How does an antibody grip a surface that offers it so little grease? The site on this target, a cupin 2 conserved barrel domain-containing protein from Hymenobacteraceae, is a set of strands and loops rich in glutamate, lysine, threonine and glycine. A binder must replace the water around those polar groups while making use of a few small nonpolar patches.

Target: MKMNIPEQLEFKDDKPATLQLKNTDKQHTIVIGLKKGQILKKHFSATPALLIVLKGLIAFEMEGTTTQVAALNTFDIPPTIPHEVTGVEESIFLLIKDKA

Starting antibody Fv: VH: DVQLQESGPSLVKPSQTLSLTCSVTGDSITSYSLSWIRKFPGNRLEYMGYVSYSGSTYYNPSLKSRISITRDTSKNQYYLDLNSVTTEDTATYYCANNQGDYWGQGTLVTVSA VL: DIVLTQSPATLSVTPGNSVSLSCRASQSVLQLLHWYQQKSHESPRLLIKFASIRMSGIPSRFSGSGSGTDFTLSINSVETEDFGMYFCQQALQPNRTFGGGTKLEIK

This is the structural model for those sequences.
């Protein structure tokens, strides 16, 4: 079934926008929307994840380093390491998480 | 609220080791990466290094042979050791989280004979 | 190391007027540049993160702009509480570096 992410994703003032795309026994795919300056606060996962930027520009902070990730670029998130994402611009990205 | 507080000696003799503690209240240090920064007379700031959430360290290359940054999660404290100090190490020393939104008040350390 | 050059070194301003502080990097730092304020006998205070994101609790008269090598901190209608030192800091490399600072003083 077709899904239009911009139509379904509602940006919010007080927290990141989220949209569940797929949740299977093997993986969980979530869309995150950030207004400029919004932060997906520090967290981690027990399993690896793949971050894919669909629109905008984010700053990915992990282990004392910051990586700027633009639209159509990806970032491999290692398991168990805390990280935080800031919307440098209004941004939409995917998080594709493995399941144990 | 998270608070950081530096402590240690205010006077250290040349060739000795400068040892400082950063005590954290209001949250567990397992949630943070922490930096040490110093401000020299004349208002120049120097980034000294950090210890990450996982315990990995990064040190400024100009200090790498002399610096050690460690932590004790049970005491909720970070430590700075700077070996073989000279008068050029006289500065105000700060601890701060890597994002830069929490800073200690700073502690002045004078290196003098 | 990435060298950050701040200008002017000292900026004298009458309260109510607006000012711009410059920070120039020796190589591109993308948008990974932060601005701090430090008043006498205080710790640095983070004002602007990632070139243009004003931190919570920072008055709206502060704003940041720029990318790459040229960055500006603007203070619209300076107040007496604003004087002090202003530093830029790059966060592209693990070996973070600071600019030499701009002293903002009341004319």

HC and LC mark the binder's heavy and light chains, and numbering is sequential along each chain. None of these antibodies has been made or assayed, so every structure and outcome is computed. The starting design is the first running best.

LC I53, in CDR-L2, rests against target K36 and G37. Is the LC I53N variant predicted to lose affinity?

Result: Yes, the predicted loss is large, and the model cannot place the variant reliably. Isoleucine probably covers the lysine's hydrocarbon stem and the exposed glycine in a way that a polar amide cannot.

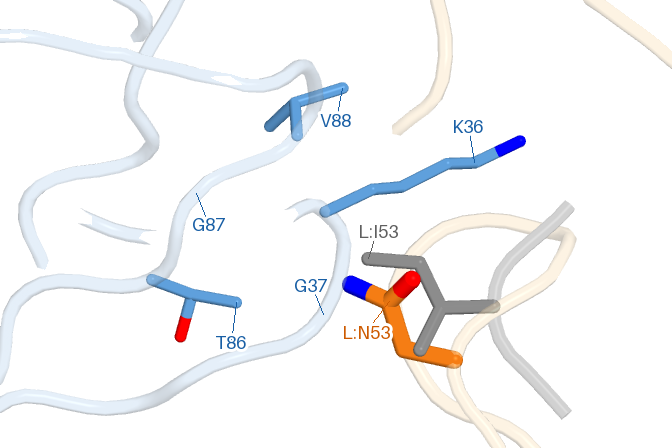
LC I53N near target K36 and G37, with the old side chain gray, the new one orange and target residues blue. Each close-up shows one of several predicted models, with close polar atoms joined by dashes; only those that persist from model to model count as bonds in the text.

HC S54, in CDR-H2, hydrogen bonds to target E63. Is HC S54A a gain-of-affinity mutation in the model?

Result: No, predicted affinity drops sharply, and no dependable binding geometry emerges. Alanine is serine without its hydroxyl, which suggests that donating a hydrogen bond to this carboxylate matters.

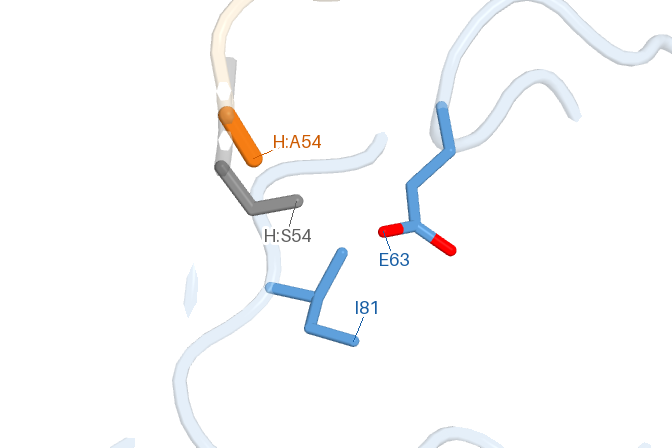
HC S54A near target E63 and I81.

LC R96, in CDR-L3, hydrogen bonds to the backbone of target G64. Would the LC R96F variant be preferred over the running best?

Result: No, neither is predicted to bind better, so arginine stays. The phenylalanine lies against target T65, as LC P94 now does too. Nonpolar contact seems to make up for the lost hydrogen bond.

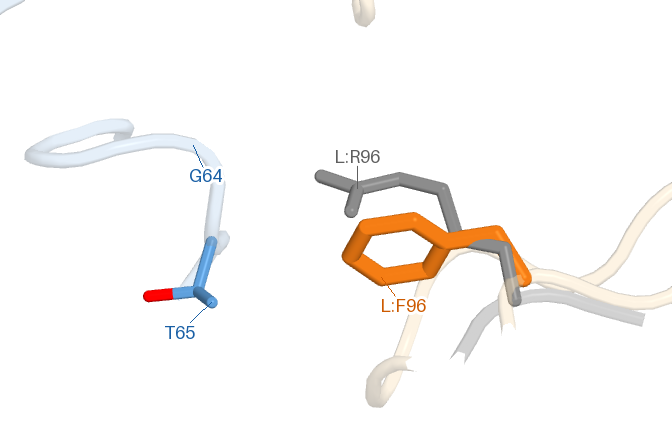
LC R96F near target G64 and T65.

LC A91, also in CDR-L3, only grazes target T66. Is the LC A91Y variant expected to lose affinity?

Result: Yes, the computed loss is large, and the variant's placement is uncertain. A light contact need not mean spare room, and tyrosine may be too bulky here.

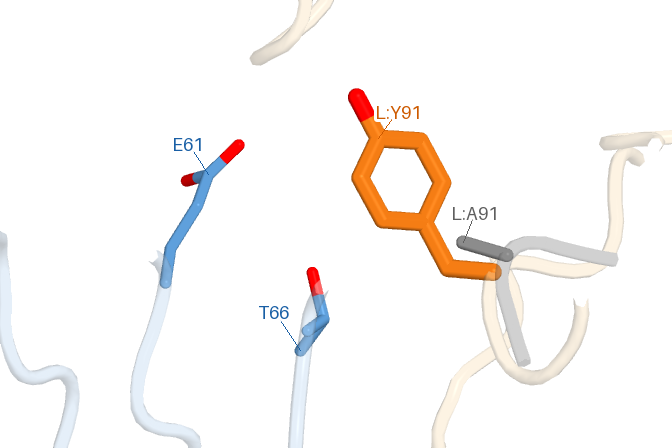
LC A91Y near target E61 and T66.

HC S33, in CDR-H1, makes only faint contact with target E63 and G64. Does HC S33V bring a predicted gain in affinity?

Result: Yes, a large one, and this variant becomes the running best. Valine sits snugly against both residues. Glycine leaves the target's backbone exposed, and a compact branched side chain probably fills the gap above it.

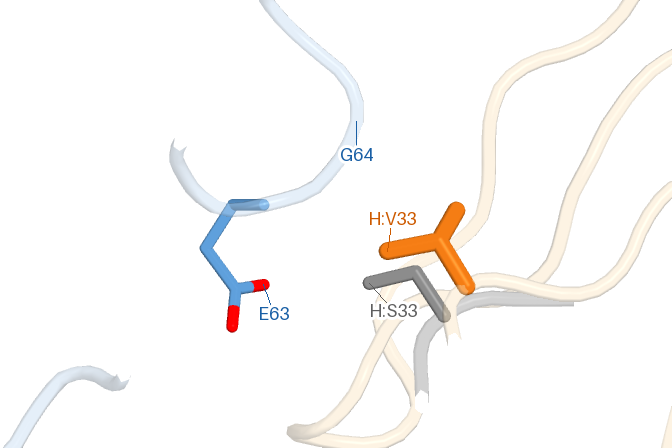
HC S33V near target E63 and G64.

LC K49, a framework residue, forms a salt bridge with target E61. Would the model prefer LC K49T over the running best?

Result: No, the running best is predicted to bind better. Threonine makes no lasting contact with the target, though LC Q31 gains a hydrogen bond and closer contact with target Q68. That apparently does not repay the loss of a long, positive side chain near the glutamate.

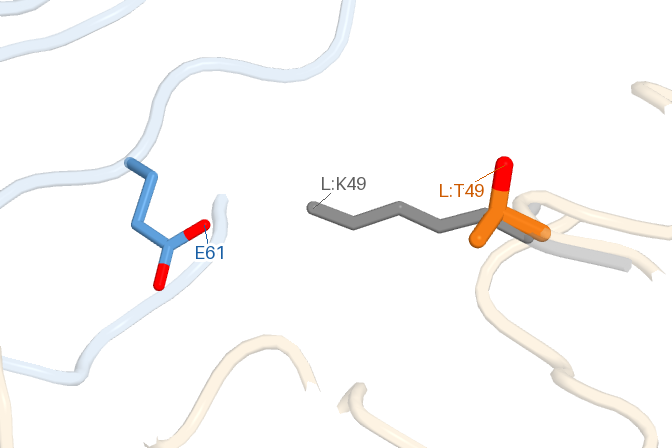
LC K49T near target E61.

HC S52, in CDR-H2, nestles against target E63 and hydrogen bonds to it. Does the HC S52N variant lose predicted affinity?

Result: Yes, by a wide margin. Asparagine still touches E63 but makes no hydrogen bond. HC S54 also loses a hydrogen bond to that glutamate, and HC Y50 its packing against it. The larger side chain seems to disturb an arrangement that several residues share.

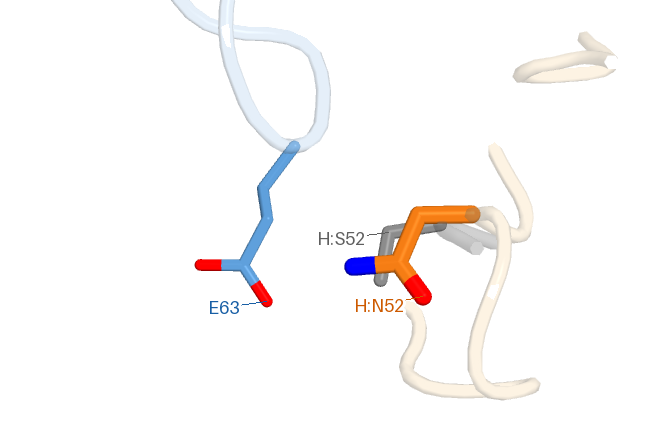
HC S52N near target E63.

LC F50, in CDR-L2, covers target A59, T66, T86 and V88. Is LC F50W expected to improve affinity?

Result: No, predicted affinity falls steeply, and the model settles on no trustworthy complex. The methyl groups of these target residues make a nonpolar patch that suits a phenyl ring, and the wider indole probably does not fit.

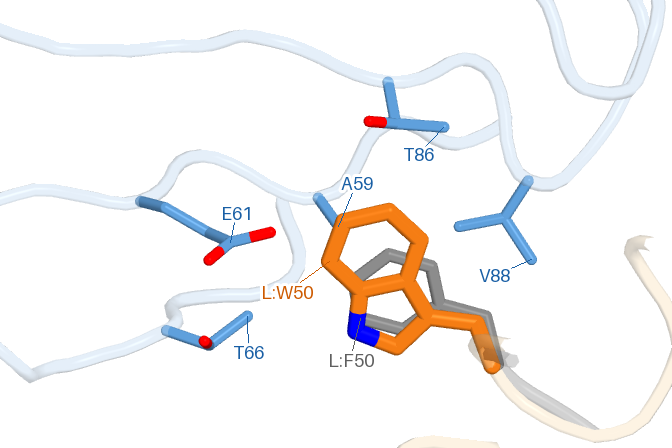
LC F50W near target A59, T66, T86 and V88.

HC S54 still hydrogen bonds to target E63 in the running best. Would the HC S54G variant be preferred?

Result: No, the running best has the higher predicted affinity. Glycine keeps no stable contact with the target. Both glycine and alanine lack the hydroxyl and both fare worse, which strengthens the inference that it is useful.

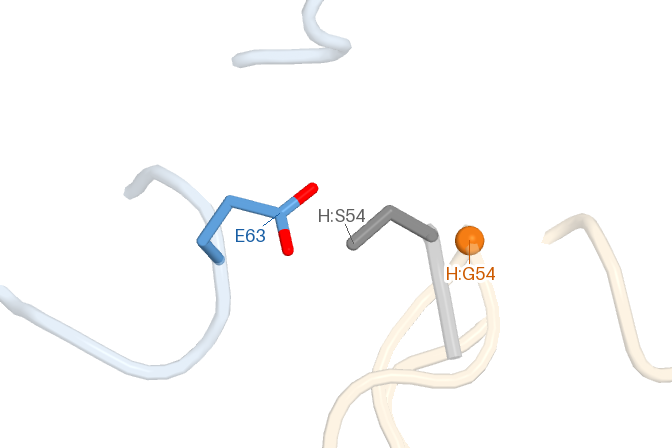
HC S54G near target E63.

LC A91 lightly brushes target T66, and the design now carries HC V33. On this background, is LC A91Y predicted to lose affinity?

Result: Yes, affinity is lost in the model. Tyrosine presses against T66 and LC Q31 gains a hydrogen bond to target Q68, but HC V33 and HC Y50 lose their packing against target E63. The ring may win its contact by nudging the heavy chain out of position.

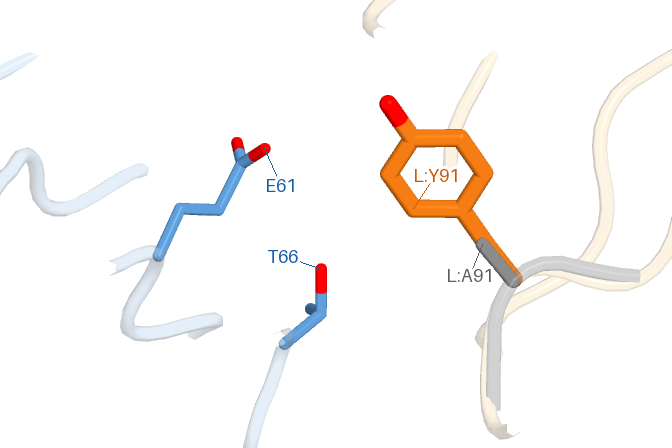
LC A91Y on the HC V33 background, near target E61 and T66.

LC P94, in CDR-L3, just reaches target T65. Is LC P94N a gain-of-affinity mutation in the model?

Result: Yes, predicted affinity improves, and the new running best carries both HC V33 and LC N94. Asparagine hydrogen bonds to T65, and LC Q31 now leans on target L57. The amide probably helps by giving the threonine a polar partner, which proline's ring cannot do.

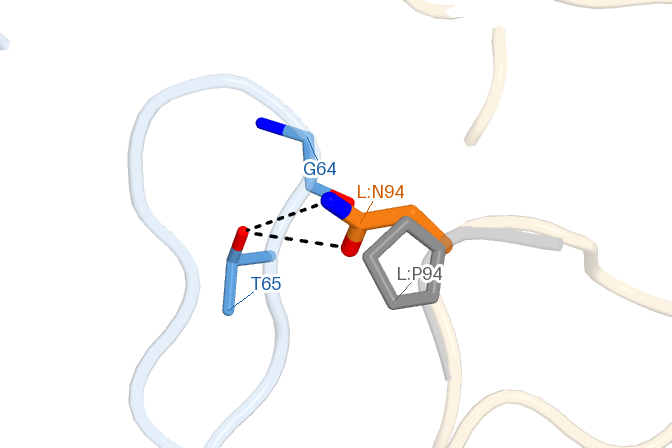
LC P94N near target G64 and T65.

LC L30, in CDR-L1, lies against target Q68. Would LC G30, from the mutation LC L30G, be preferred over the running best?

Result: No, predicted binding is about equal, and leucine is kept. Glycine hardly reaches Q68, while LC R96 picks up a hydrogen bond to the backbone of target G64. Either the leucine contributes little or the new bond offsets its removal.

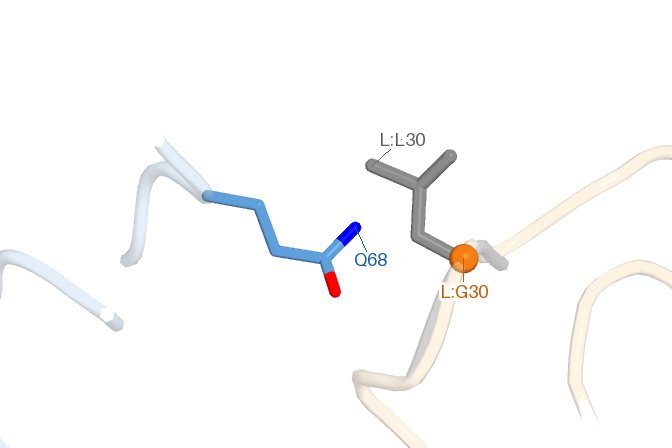
LC L30G near target Q68.

HC N98, in CDR-H3, has only glancing contact with target G64. Is the HC N98Y variant expected to lose affinity?

Result: Yes, predicted affinity declines. Tyrosine lies against target G64 and T65 and hydrogen bonds to the G64 backbone and to both backbone and side chain of T66. HC Y50 also gains a bond to the G64 backbone. However, HC Q99 loses its hydrogen bonds to target E61 and E84, and LC N94 its bond to T65. The displaced interactions were probably worth more than the new ones.

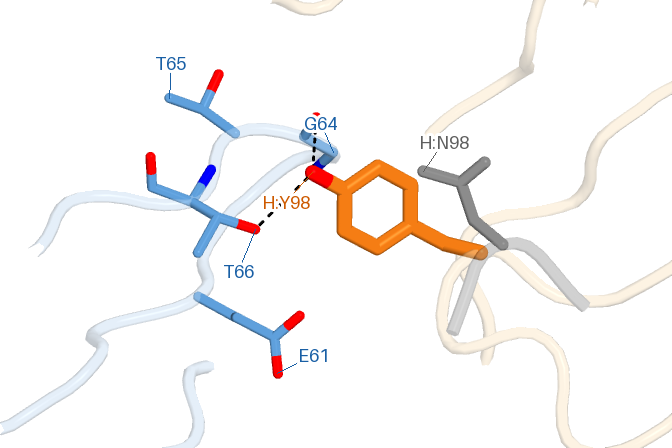
HC N98Y near target E61, G64, T65 and T66.

LC I53 continues to cover target K36 and G37. Does LC I53D raise predicted affinity?

Result: No, it lowers it greatly, and the binding geometry becomes unreliable. Aspartate could in principle pair with the lysine, yet it fares badly, as asparagine did. Together they suggest that this position needs nonpolar surface.

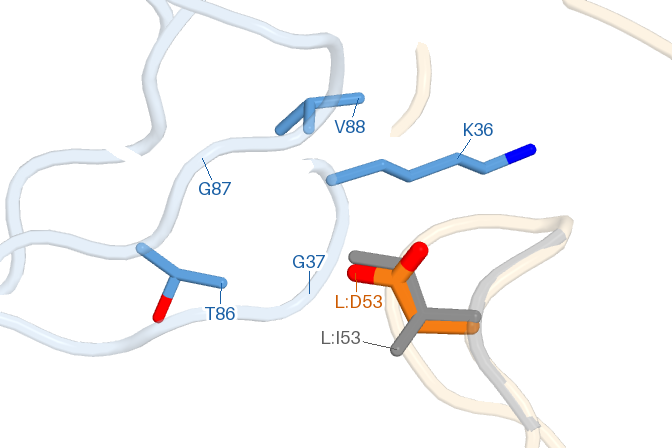
LC I53D, with the variant laid onto the earlier design's pose, near target K36 and G37.

HC Y32, in CDR-H1, skims target K42. Would the model prefer HC Y32W over the running best?

Result: No, neither has the edge in predicted binding, so tyrosine remains. Tryptophan finds no consistent target contact. HC Y53 gains contact with target I81 and hydrogen bonds to the backbones of target E63 and P82, while HC S54 loses its backbone bond to E63. These shifts appear to cancel.

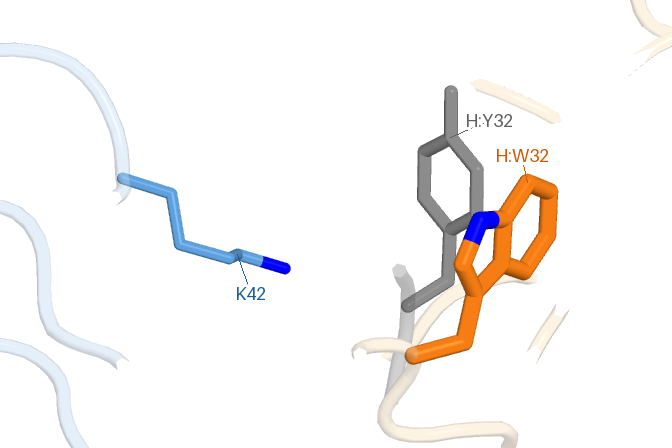
HC Y32W near target K42.

HC Y53, in CDR-H2, rests against target K42, E63 and P82. Is the HC Y53E variant predicted to lose affinity?

Result: No, it gains affinity in the model and becomes the running best, adding HC E53 to HC V33 and LC N94. The glutamate forms a salt bridge with K42, though it also sits near the like charge of E63. The attraction apparently outweighs both that repulsion and the loss of the ring.

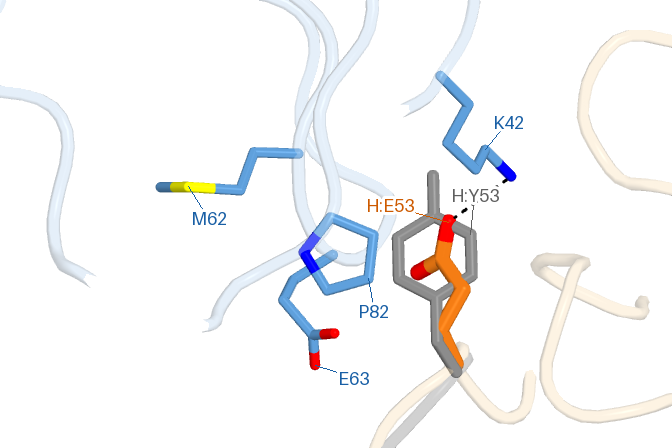
HC Y53E near target K42, E63 and P82.

HC E53 now pairs with target K42, close to target E63. Is HC E53R a predicted gain-of-affinity mutation?

Result: No, it reduces computed affinity, and glutamate stays. Arginine lies against target K42 and P82, and HC S56 gains a hydrogen bond to E63. The salt bridge is gone, as are the backbone bond from HC S54 to E63 and the hold of HC Q99 on target E61. The lysine seems to be the charge this position should complement.

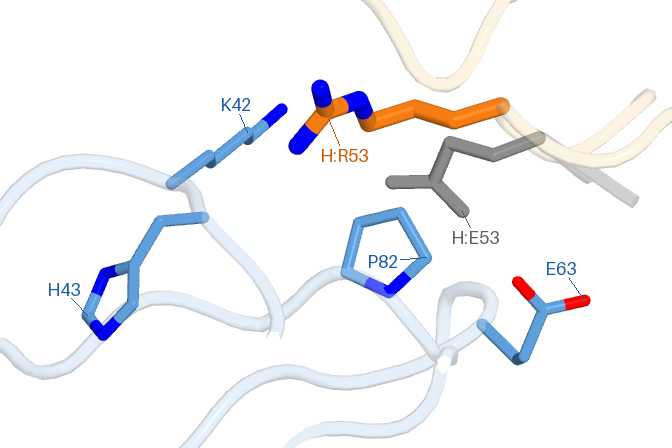
HC E53R near target K42, E63 and P82.

The best design overall carries HC S33V, HC Y53E and LC P94N. It is predicted to bind far better than the starting design, and its interface is modelled with confidence.

Final design: VH: DVQLQESGPSLVKPSQTLSLTCSVTGDSITSYVLSWIRKFPGNRLEYMGYVSESGSTYYNPSLKSRISITRDTSKNQYYLDLNSVTTEDTATYYCANNQGDYWGQGTLVTVSA VL: DIVLTQSPATLSVTPGNSVSLSCRASQSVLQLLHWYQQKSHESPRLLIKFASIRMSGIPSRFSGSGSGTDFTLSINSVETEDFGMYFCQQALQNNRTFGGGTKLEIK

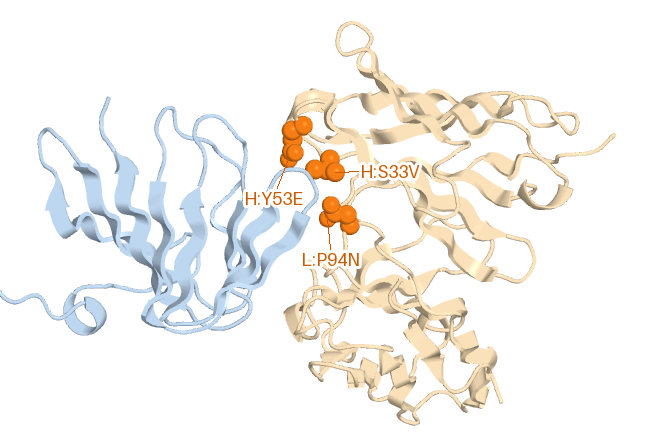
The whole final complex, with the target pale blue, the binder pale orange and the side chains that differ from the start as orange spheres.

What, then, does this target want? Around its E63 and G64 loop, the predictions favor small hydroxyl donors at HC 52 and HC 54 and a compact nonpolar side chain at HC 33, alongside HC Y50. They favor an acid at HC 53 for target K42 and an amide at LC 94 for target T65, with HC Q99 left free to bond to target E61 and E84. Lysine is preferred to threonine at LC 49, although its salt bridge is not seen in the final model.

The predictions also favor nonpolar cover from CDR-L2: phenylalanine at LC 50 over target A59, T66, T86 and V88, and isoleucine at LC 53 over target K36 and G37. LC 30, LC 96 and HC 32 each tolerate the one replacement tried. The changes to avoid, by these predictions, are short polar residues at LC 53, a positive charge at HC 53, loss of either CDR-H2 hydroxyl at HC 52 or HC 54, and added aromatic bulk at LC 50, LC 91 or HC 98. A new contact appears to pay best when it leaves the neighboring ones intact.